Substitutions in a nanobody against PqqD

The target was pyrroloquinoline quinone biosynthesis protein PqqD, from Alphaproteobacteria.

Target sequence: MIGATSQPRLARGVRLQADRVRGGFNLLAPEHVLRVNASSVAILDLCDGQRSLDQIVDQLATNYAIDRDRIERDARALLDDLVARRMVEA

Starting nanobody, numbered sequentially rather than by an antibody scheme: QVQLQESGGGLVQAGGSLRLSCTTSGFDIIYHPVSWFRQAPGEEREFVGAIIVAFDYTDYADSVKGRFTISRDNAKNTFYLQMNSLKTEDTAVYYCAKPRKGAKSLRTDGMKYWGQGTQVTVSS

Predicted complex (target, then binder):
Amino acid sequence: MIGATSQPRLARGVRLQADRVRGGFNLLAPEHVLRVNASSVAILDLCDGQRSLDQIVDQLATNYAIDRDRIERDARALLDDLVARRMVEA
Amino acid sequence: QVQLQESGGGLVQAGGSLRLSCTTSGFDIIYHPVSWFRQAPGEEREFVGAIIVAFDYTDYADSVKGRFTISRDNAKNTFYLQMNSLKTEDTAVYYCAKPRKGAKSLRTDGMKYWGQGTQVTVSS
Repeated sequence: MIGATSQPRLARGVRLQADRVRGGFNLLAPEHVLRVNASSVAILDLCDGQRSLDQIVDQLATNYAIDRDRIERDARALLDDLVARRMVEA
Repeated sequence: QVQLQESGGGLVQAGGSLRLSCTTSGFDIIYHPVSWFRQAPGEEREFVGAIIVAFDYTDYADSVKGRFTISRDNAKNTFYLQMNSLKTEDTAVYYCAKPRKGAKSLRTDGMKYWGQGTQVTVSS
């Protein structure tokens, strides 16, 4: 499970790329592609390997002026899933 | 530059419905919060509701919960306020607004950009 001090980043060879045909975004990995929604893009844009999860959540709460606990739940759920898929490293 | 413009106000009988539009430019409604406020004569502006499209978050004032719904059309950069079961106390000028960077609440005076307003009058 990702913790508050974890510093997530996209795994080696994984990129976030705009889908110029269908709109939205995809996570591109060497052997597969995963389509991601707008909240995932907002979260992953802050996953630079240097921000802690706590800092990512704080920044999102500030950017969107919404409840920190809701942002934290959404961020943890996304990042835990992507760590399990080996698309994010923490 | 950020701009917001309300439309769709008018006269409606109590119990009726009305849909307001907020057409925006200068920002992407998917990634930026927007709010609806209203102001009746002689009263302060009152929060009505807010939406953050990217996170599927909506928030509504208690006085309108279950009667009003915010939706959007991302292609038109427009969001909507569907008002059902209207009451005479819903009579007001309705505004859409966008918060300043770093605002801590969508319910308070953290709004930087405002539309011109659209009048809604509910007769009984």

All structures and binding effects were computed, not measured.

The first step, K104P, replaced a lysine in the binder's CDR3 loop that grazed target A65. In simulations of the complex, the variant was predicted to bind less favorably than the start, which remained the working design. No reliable pose emerged. Proline may have constrained the loop, or the lysine side chain may have been missed.

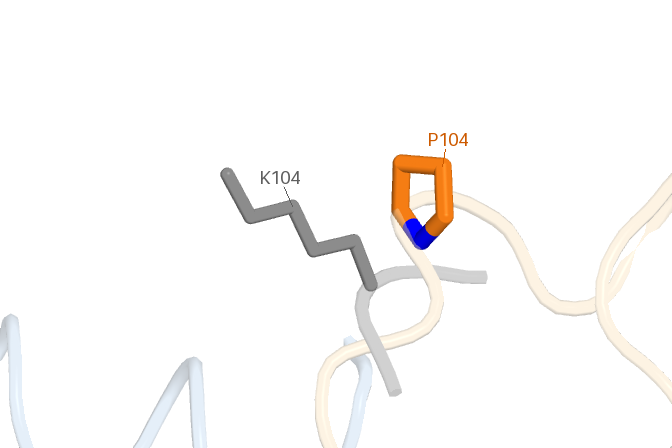
K104P, with the old side chain gray and the new one orange; target residues, blue in these close-ups, are too distant to appear. In every panel, a dashed line is a polar contact in that particular model; some don't hold up in repeat predictions, and the text doesn't count them.

Next, I30F enlarged a CDR1 residue that brushed target A38, while I52H changed a CDR2 residue resting on target Y64 and I66. This form was predicted to perform worse than the working design. Its placement was uncertain. Polar histidine may suit that hydrophobic patch poorly, but neither substitution was tested alone.

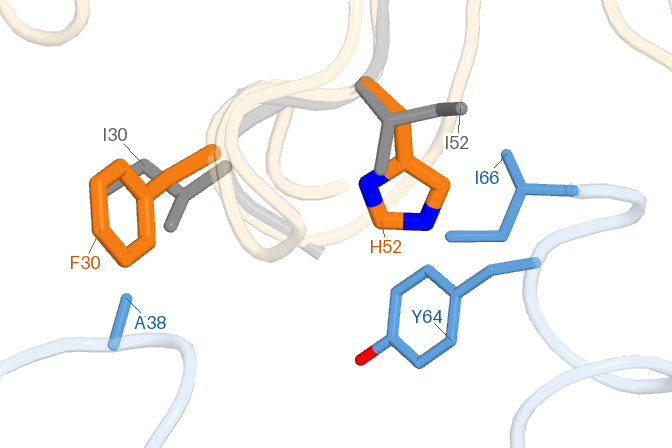
I52H and I30F laid onto the earlier pose, with target A38, Y64 and I66.

G102N added an amide side chain where a CDR3 glycine lightly touched target T62. After this substitution, the binder was expected to bind more loosely. It could not be placed with confidence; perhaps the loop relied on glycine's backbone freedom.

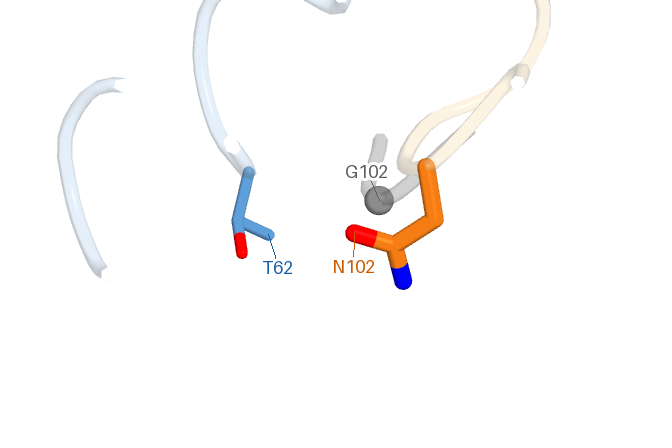
G102N beside target T62.

I52V shortened the side chain lying against target Y64 and I66, and S105T added a methyl group to a serine skimming target A65. With both applied, predicted binding weakened. There was no dependable structure to show which substitution was responsible.

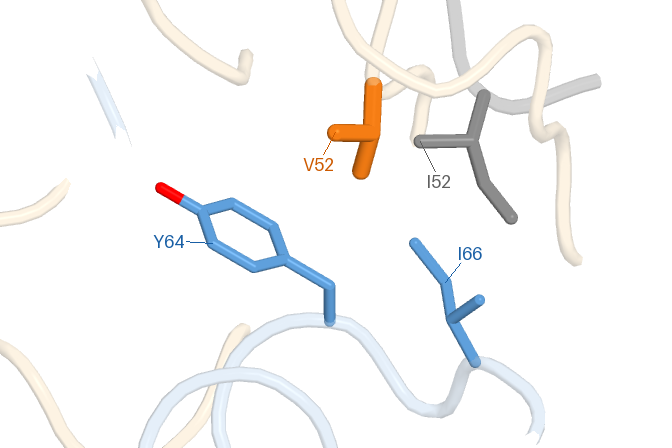
I52V with target Y64 and I66.

G102D put a negative charge in place of the glycine near target T62. In the modelled complex, this variant bound less favorably than the working design. Its pose was unresolved, as with asparagine, so any cost of losing glycine in this background remained an inference.

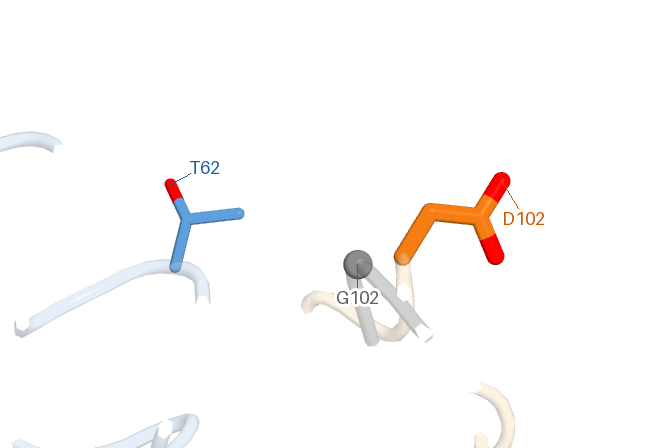
G102D laid onto the earlier pose, near target T62.

P99K replaced a CDR3 proline that had no consistent contact with the target. This form was predicted to perform far better and became the working design. The new lysine hydrogen-bonded to the backbone of target T62 and N63 and lay against target A65. Lysine carries a hydrogen-bond donor on a long, flexible arm, so it probably helped by reaching backbone carbonyls that proline could not engage.

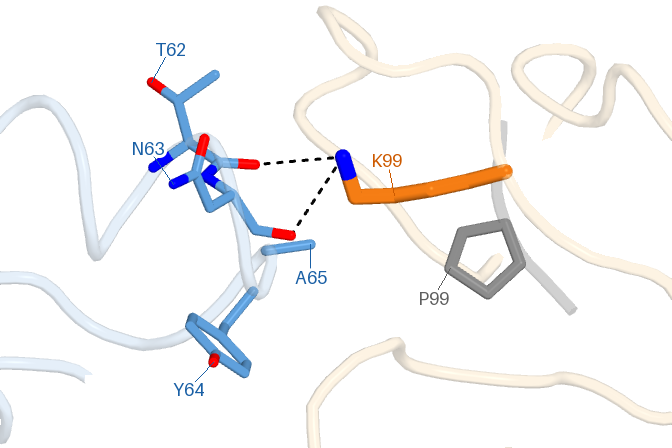
P99K with target T62, N63, Y64 and A65.

L106F exchanged a CDR3 leucine resting on target A65 for an aromatic residue. Afterward, the binder was expected to bind about as before, and leucine was kept. Phenylalanine still met target A65, and binder K101 gained a contact with target N63. Either hydrophobic side chain seemed sufficient to cover the small alanine.

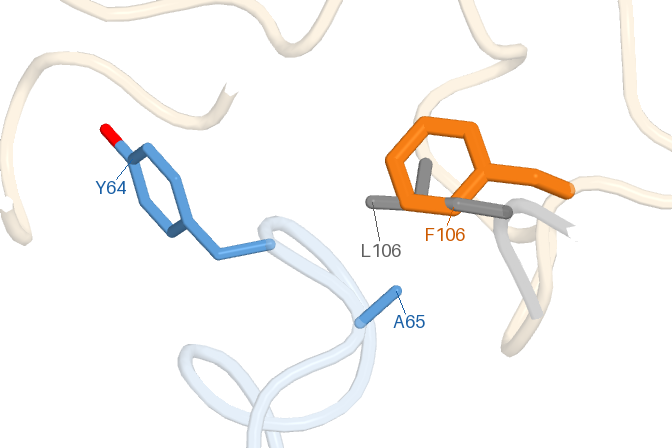
L106F beside target Y64 and A65.

K104G removed a side chain that now brushed target T62 and A65. With this substitution, computed binding weakened sharply. No trustworthy pose was found. Such light contacts hardly explained the loss, although glycine may have left the loop too mobile.

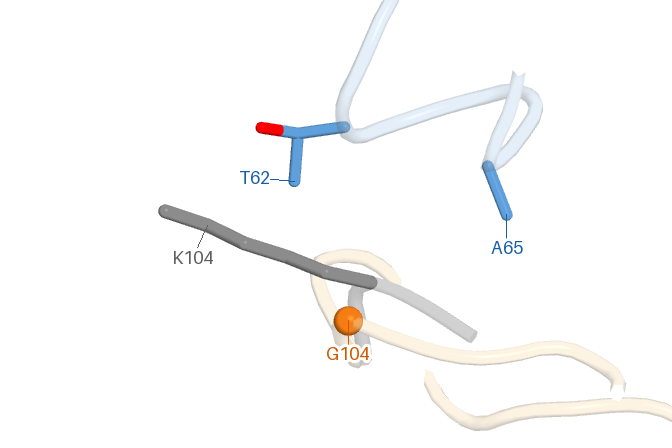
K104G laid onto the earlier pose, with target T62 and A65.

K104P was then tried with K99 present, replacing the same lysine at the edge of target T62 and A65. In simulations, it was predicted to bind far less favorably than the working design. Proline retained only a glancing contact with target A65. Since both flexible and rigid replacements lost ground, lysine may have supported a loop shape that neither could reproduce.

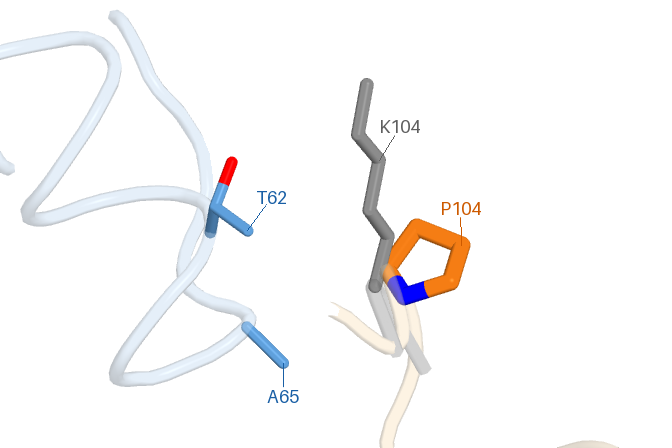
K104P near target T62 and A65.

P33A changed the CDR1 proline that sat against target Y64. Against the target, this form was predicted to perform far worse. Alanine made no lasting contact, binder Y31 left target A38, and binder K99 lost its hydrogen bond to target N63, although binder I30 picked up target A38. The proline ring probably both fitted the tyrosine and held the surrounding interface in register.

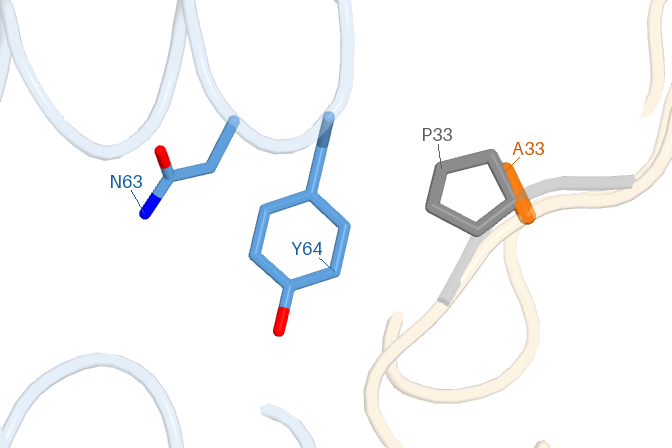
P33A with target N63 and Y64.

A54L enlarged a CDR2 alanine that touched target A38 and Y64 and shared a backbone-to-backbone hydrogen bond with target S39. Alongside it, K99P removed the lysine engaging target T62, N63 and A65. After both, the binder was expected to bind much more loosely. Its position was uncertain. Undoing the earlier gain probably contributed, and leucine's share could not be separated.

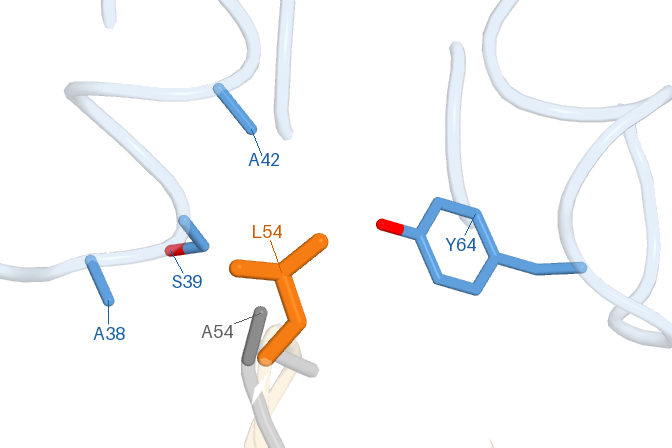
A54L with target A38, S39, A42 and Y64.

Y31F took the hydroxyl from a CDR1 tyrosine that lay on target A38 and V41 and hydrogen-bonded through its backbone to target Y64. P33Y simultaneously replaced the proline against target Y64. With the pair applied, predicted binding weakened greatly. No clear pose resulted. Losing the proline was a plausible cause, given P33A, but Y31F was never isolated.

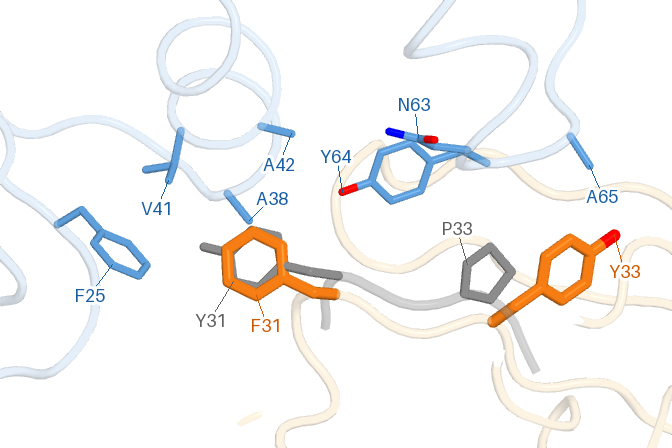
Y31F and P33Y with target residues including F25, A38, V41 and Y64.

D56Q neutralized a CDR2 aspartate with no regular target contact, while L106V shortened the leucine on target A65. The variant was computed to bind far less favorably than the working design. It lacked a reliable placement, so contacts offered no explanation. Valine may have lacked the reach of leucine or phenylalanine, or the aspartate may have mattered indirectly.

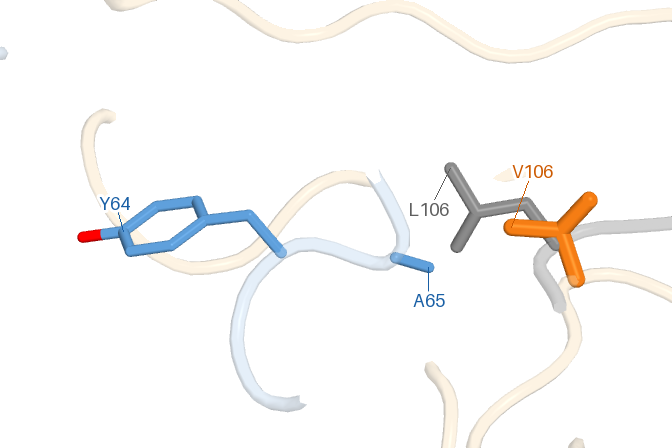
L106V laid onto the earlier pose, with target Y64 and A65.

A54F put a ring where alanine met target A38, S39 and Y64, and L106P replaced the leucine covering target A65. This form was predicted to perform far worse than the working design. The complex had no convincing arrangement. Crowding at binder position 54 and distortion of CDR3 by proline were both possible.

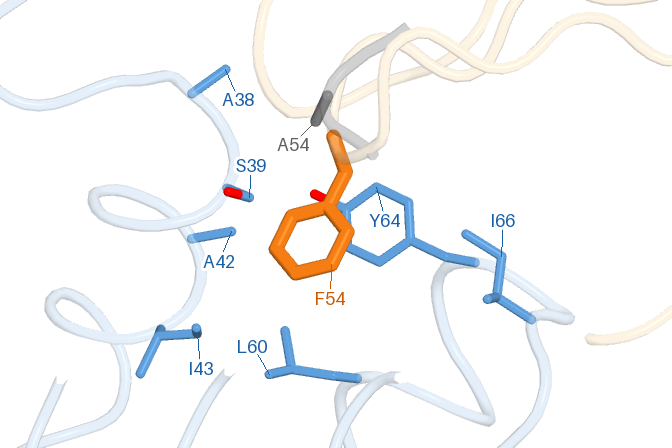
A54F among target residues including A38, S39, A42 and Y64.

I52L moved the branch point of the side chain contacting target Y64 and I66. After this substitution, the binder was expected to bind much more loosely. Leucine kept both partners, but target Y64 lost its contact with binder P33 and gained one with binder K99. Because leucine and isoleucine are equal in size, shape was the likely problem, disturbing the fit around the tyrosine.

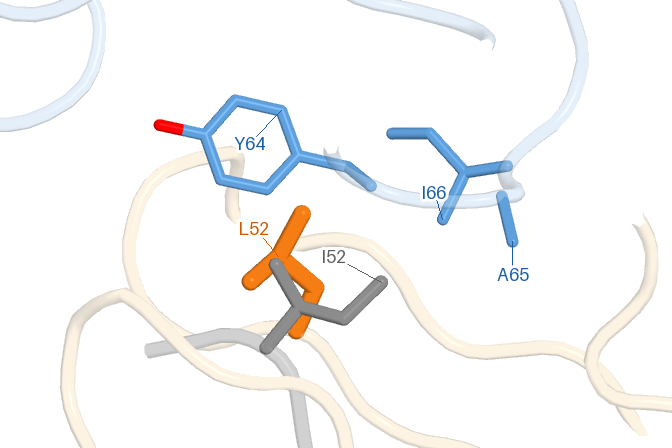
I52L with target Y64, A65 and I66.

K99L put a hydrocarbon side chain in place of the lysine that bonded to target T62 and N63 and touched target A65. When it was applied, modelled binding weakened greatly. Leucine preserved the contact with target A65 but lost the hydrogen bonds. This suggested that lysine's value came from those bonds, beyond simply filling space or displacing proline.

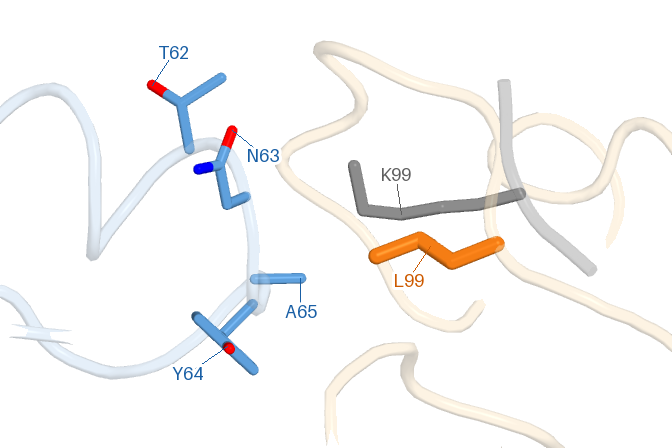
K99L with target T62, N63, Y64 and A65.

I52V and G102D were combined, trimming the isoleucine on target Y64 and I66 and replacing the glycine that grazed target T62. In simulations, the variant was predicted to bind more favorably, and it became the working design. Valine kept the same partners and aspartate still only brushed target T62, so the contacts did not explain the gain. Valine shares isoleucine's branching next to the backbone, which may have preserved the fit. Both substitutions had appeared in losing variants before K99 was present, suggesting that context mattered, but neither could be credited alone.

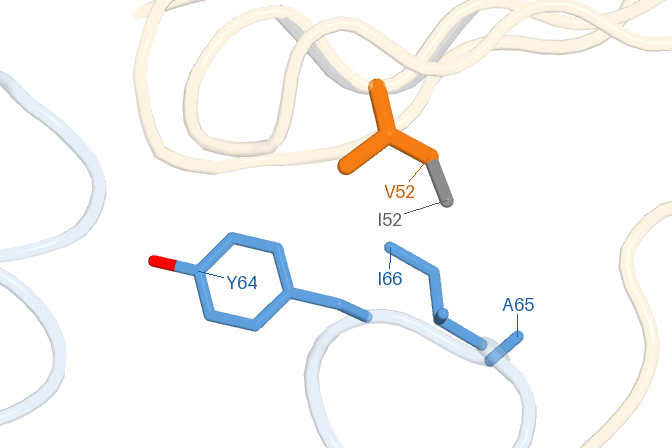
I52V with target Y64, A65 and I66.

A54M lengthened the alanine that lay against target A38 and Y64 and bonded to the backbone of target S39. This form was predicted to perform far worse than the new working design. Methionine added a contact with target A42, and binder Y57 reached target R70, but the bond to target S39 disappeared. Binder Y31 also lost target A38 and V41, and binder F55 lost its hydrogen bond to target R70. The extra bulk probably wedged the surfaces apart, consistent with the leucine and phenylalanine variants here.

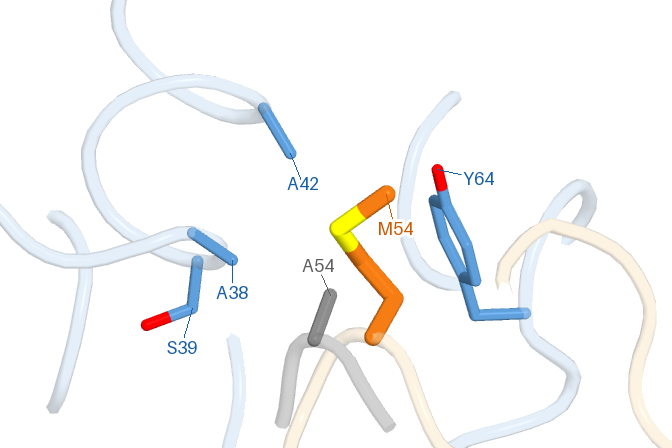
A54M with target A38, S39, A42 and Y64.

F55V shrank a CDR2 phenylalanine that nestled among target S39, A42, Y64, I66 and I71, its backbone hydrogen-bonded to target R70. Afterward, the binder was expected to bind far more loosely, and phenylalanine stayed. No pose could be assigned with confidence. Valine was probably too small to span this largely hydrophobic site.

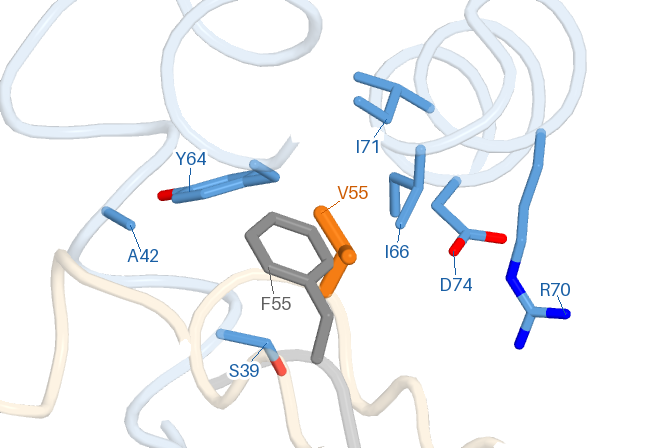
F55V among target residues including S39, A42, Y64, I66, R70 and I71.

The best design overall carried I52V, P99K and G102D. It was predicted to bind far better than the start, with a confidently modelled interface.

Final sequence: QVQLQESGGGLVQAGGSLRLSCTTSGFDIIYHPVSWFRQAPGEEREFVGAIVVAFDYTDYADSVKGRFTISRDNAKNTFYLQMNSLKTEDTAVYYCAKKRKDAKSLRTDGMKYWGQGTQVTVSS

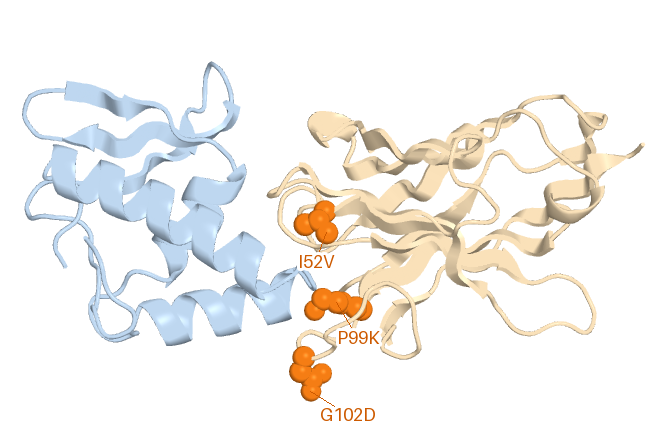
The whole final complex, with the target pale blue, the binder pale orange and the side chains of I52V, P99K and G102D as orange spheres.

For this target, the predictions favored a close hydrophobic fit around its Y64 and I66 and the helix carrying its A38 and A42. On the binder, that meant proline at 33, a beta-branched valine or isoleucine at 52, a small alanine at 54 and a large aromatic ring at 55, flanked by Y31 and Y57. The clearest gain came from lysine at 99, donating hydrogen bonds to the backbone of target T62 and N63. Elsewhere in CDR3, the predictions favored keeping lysine at 104 and accepted leucine or phenylalanine at 106, while aspartate at 102 was favored only alongside binder V52 and K99. They argued against added bulk at 54, leucine at 52 or 99, a small side chain at 55, replacing proline 33, and glycine or proline at 104.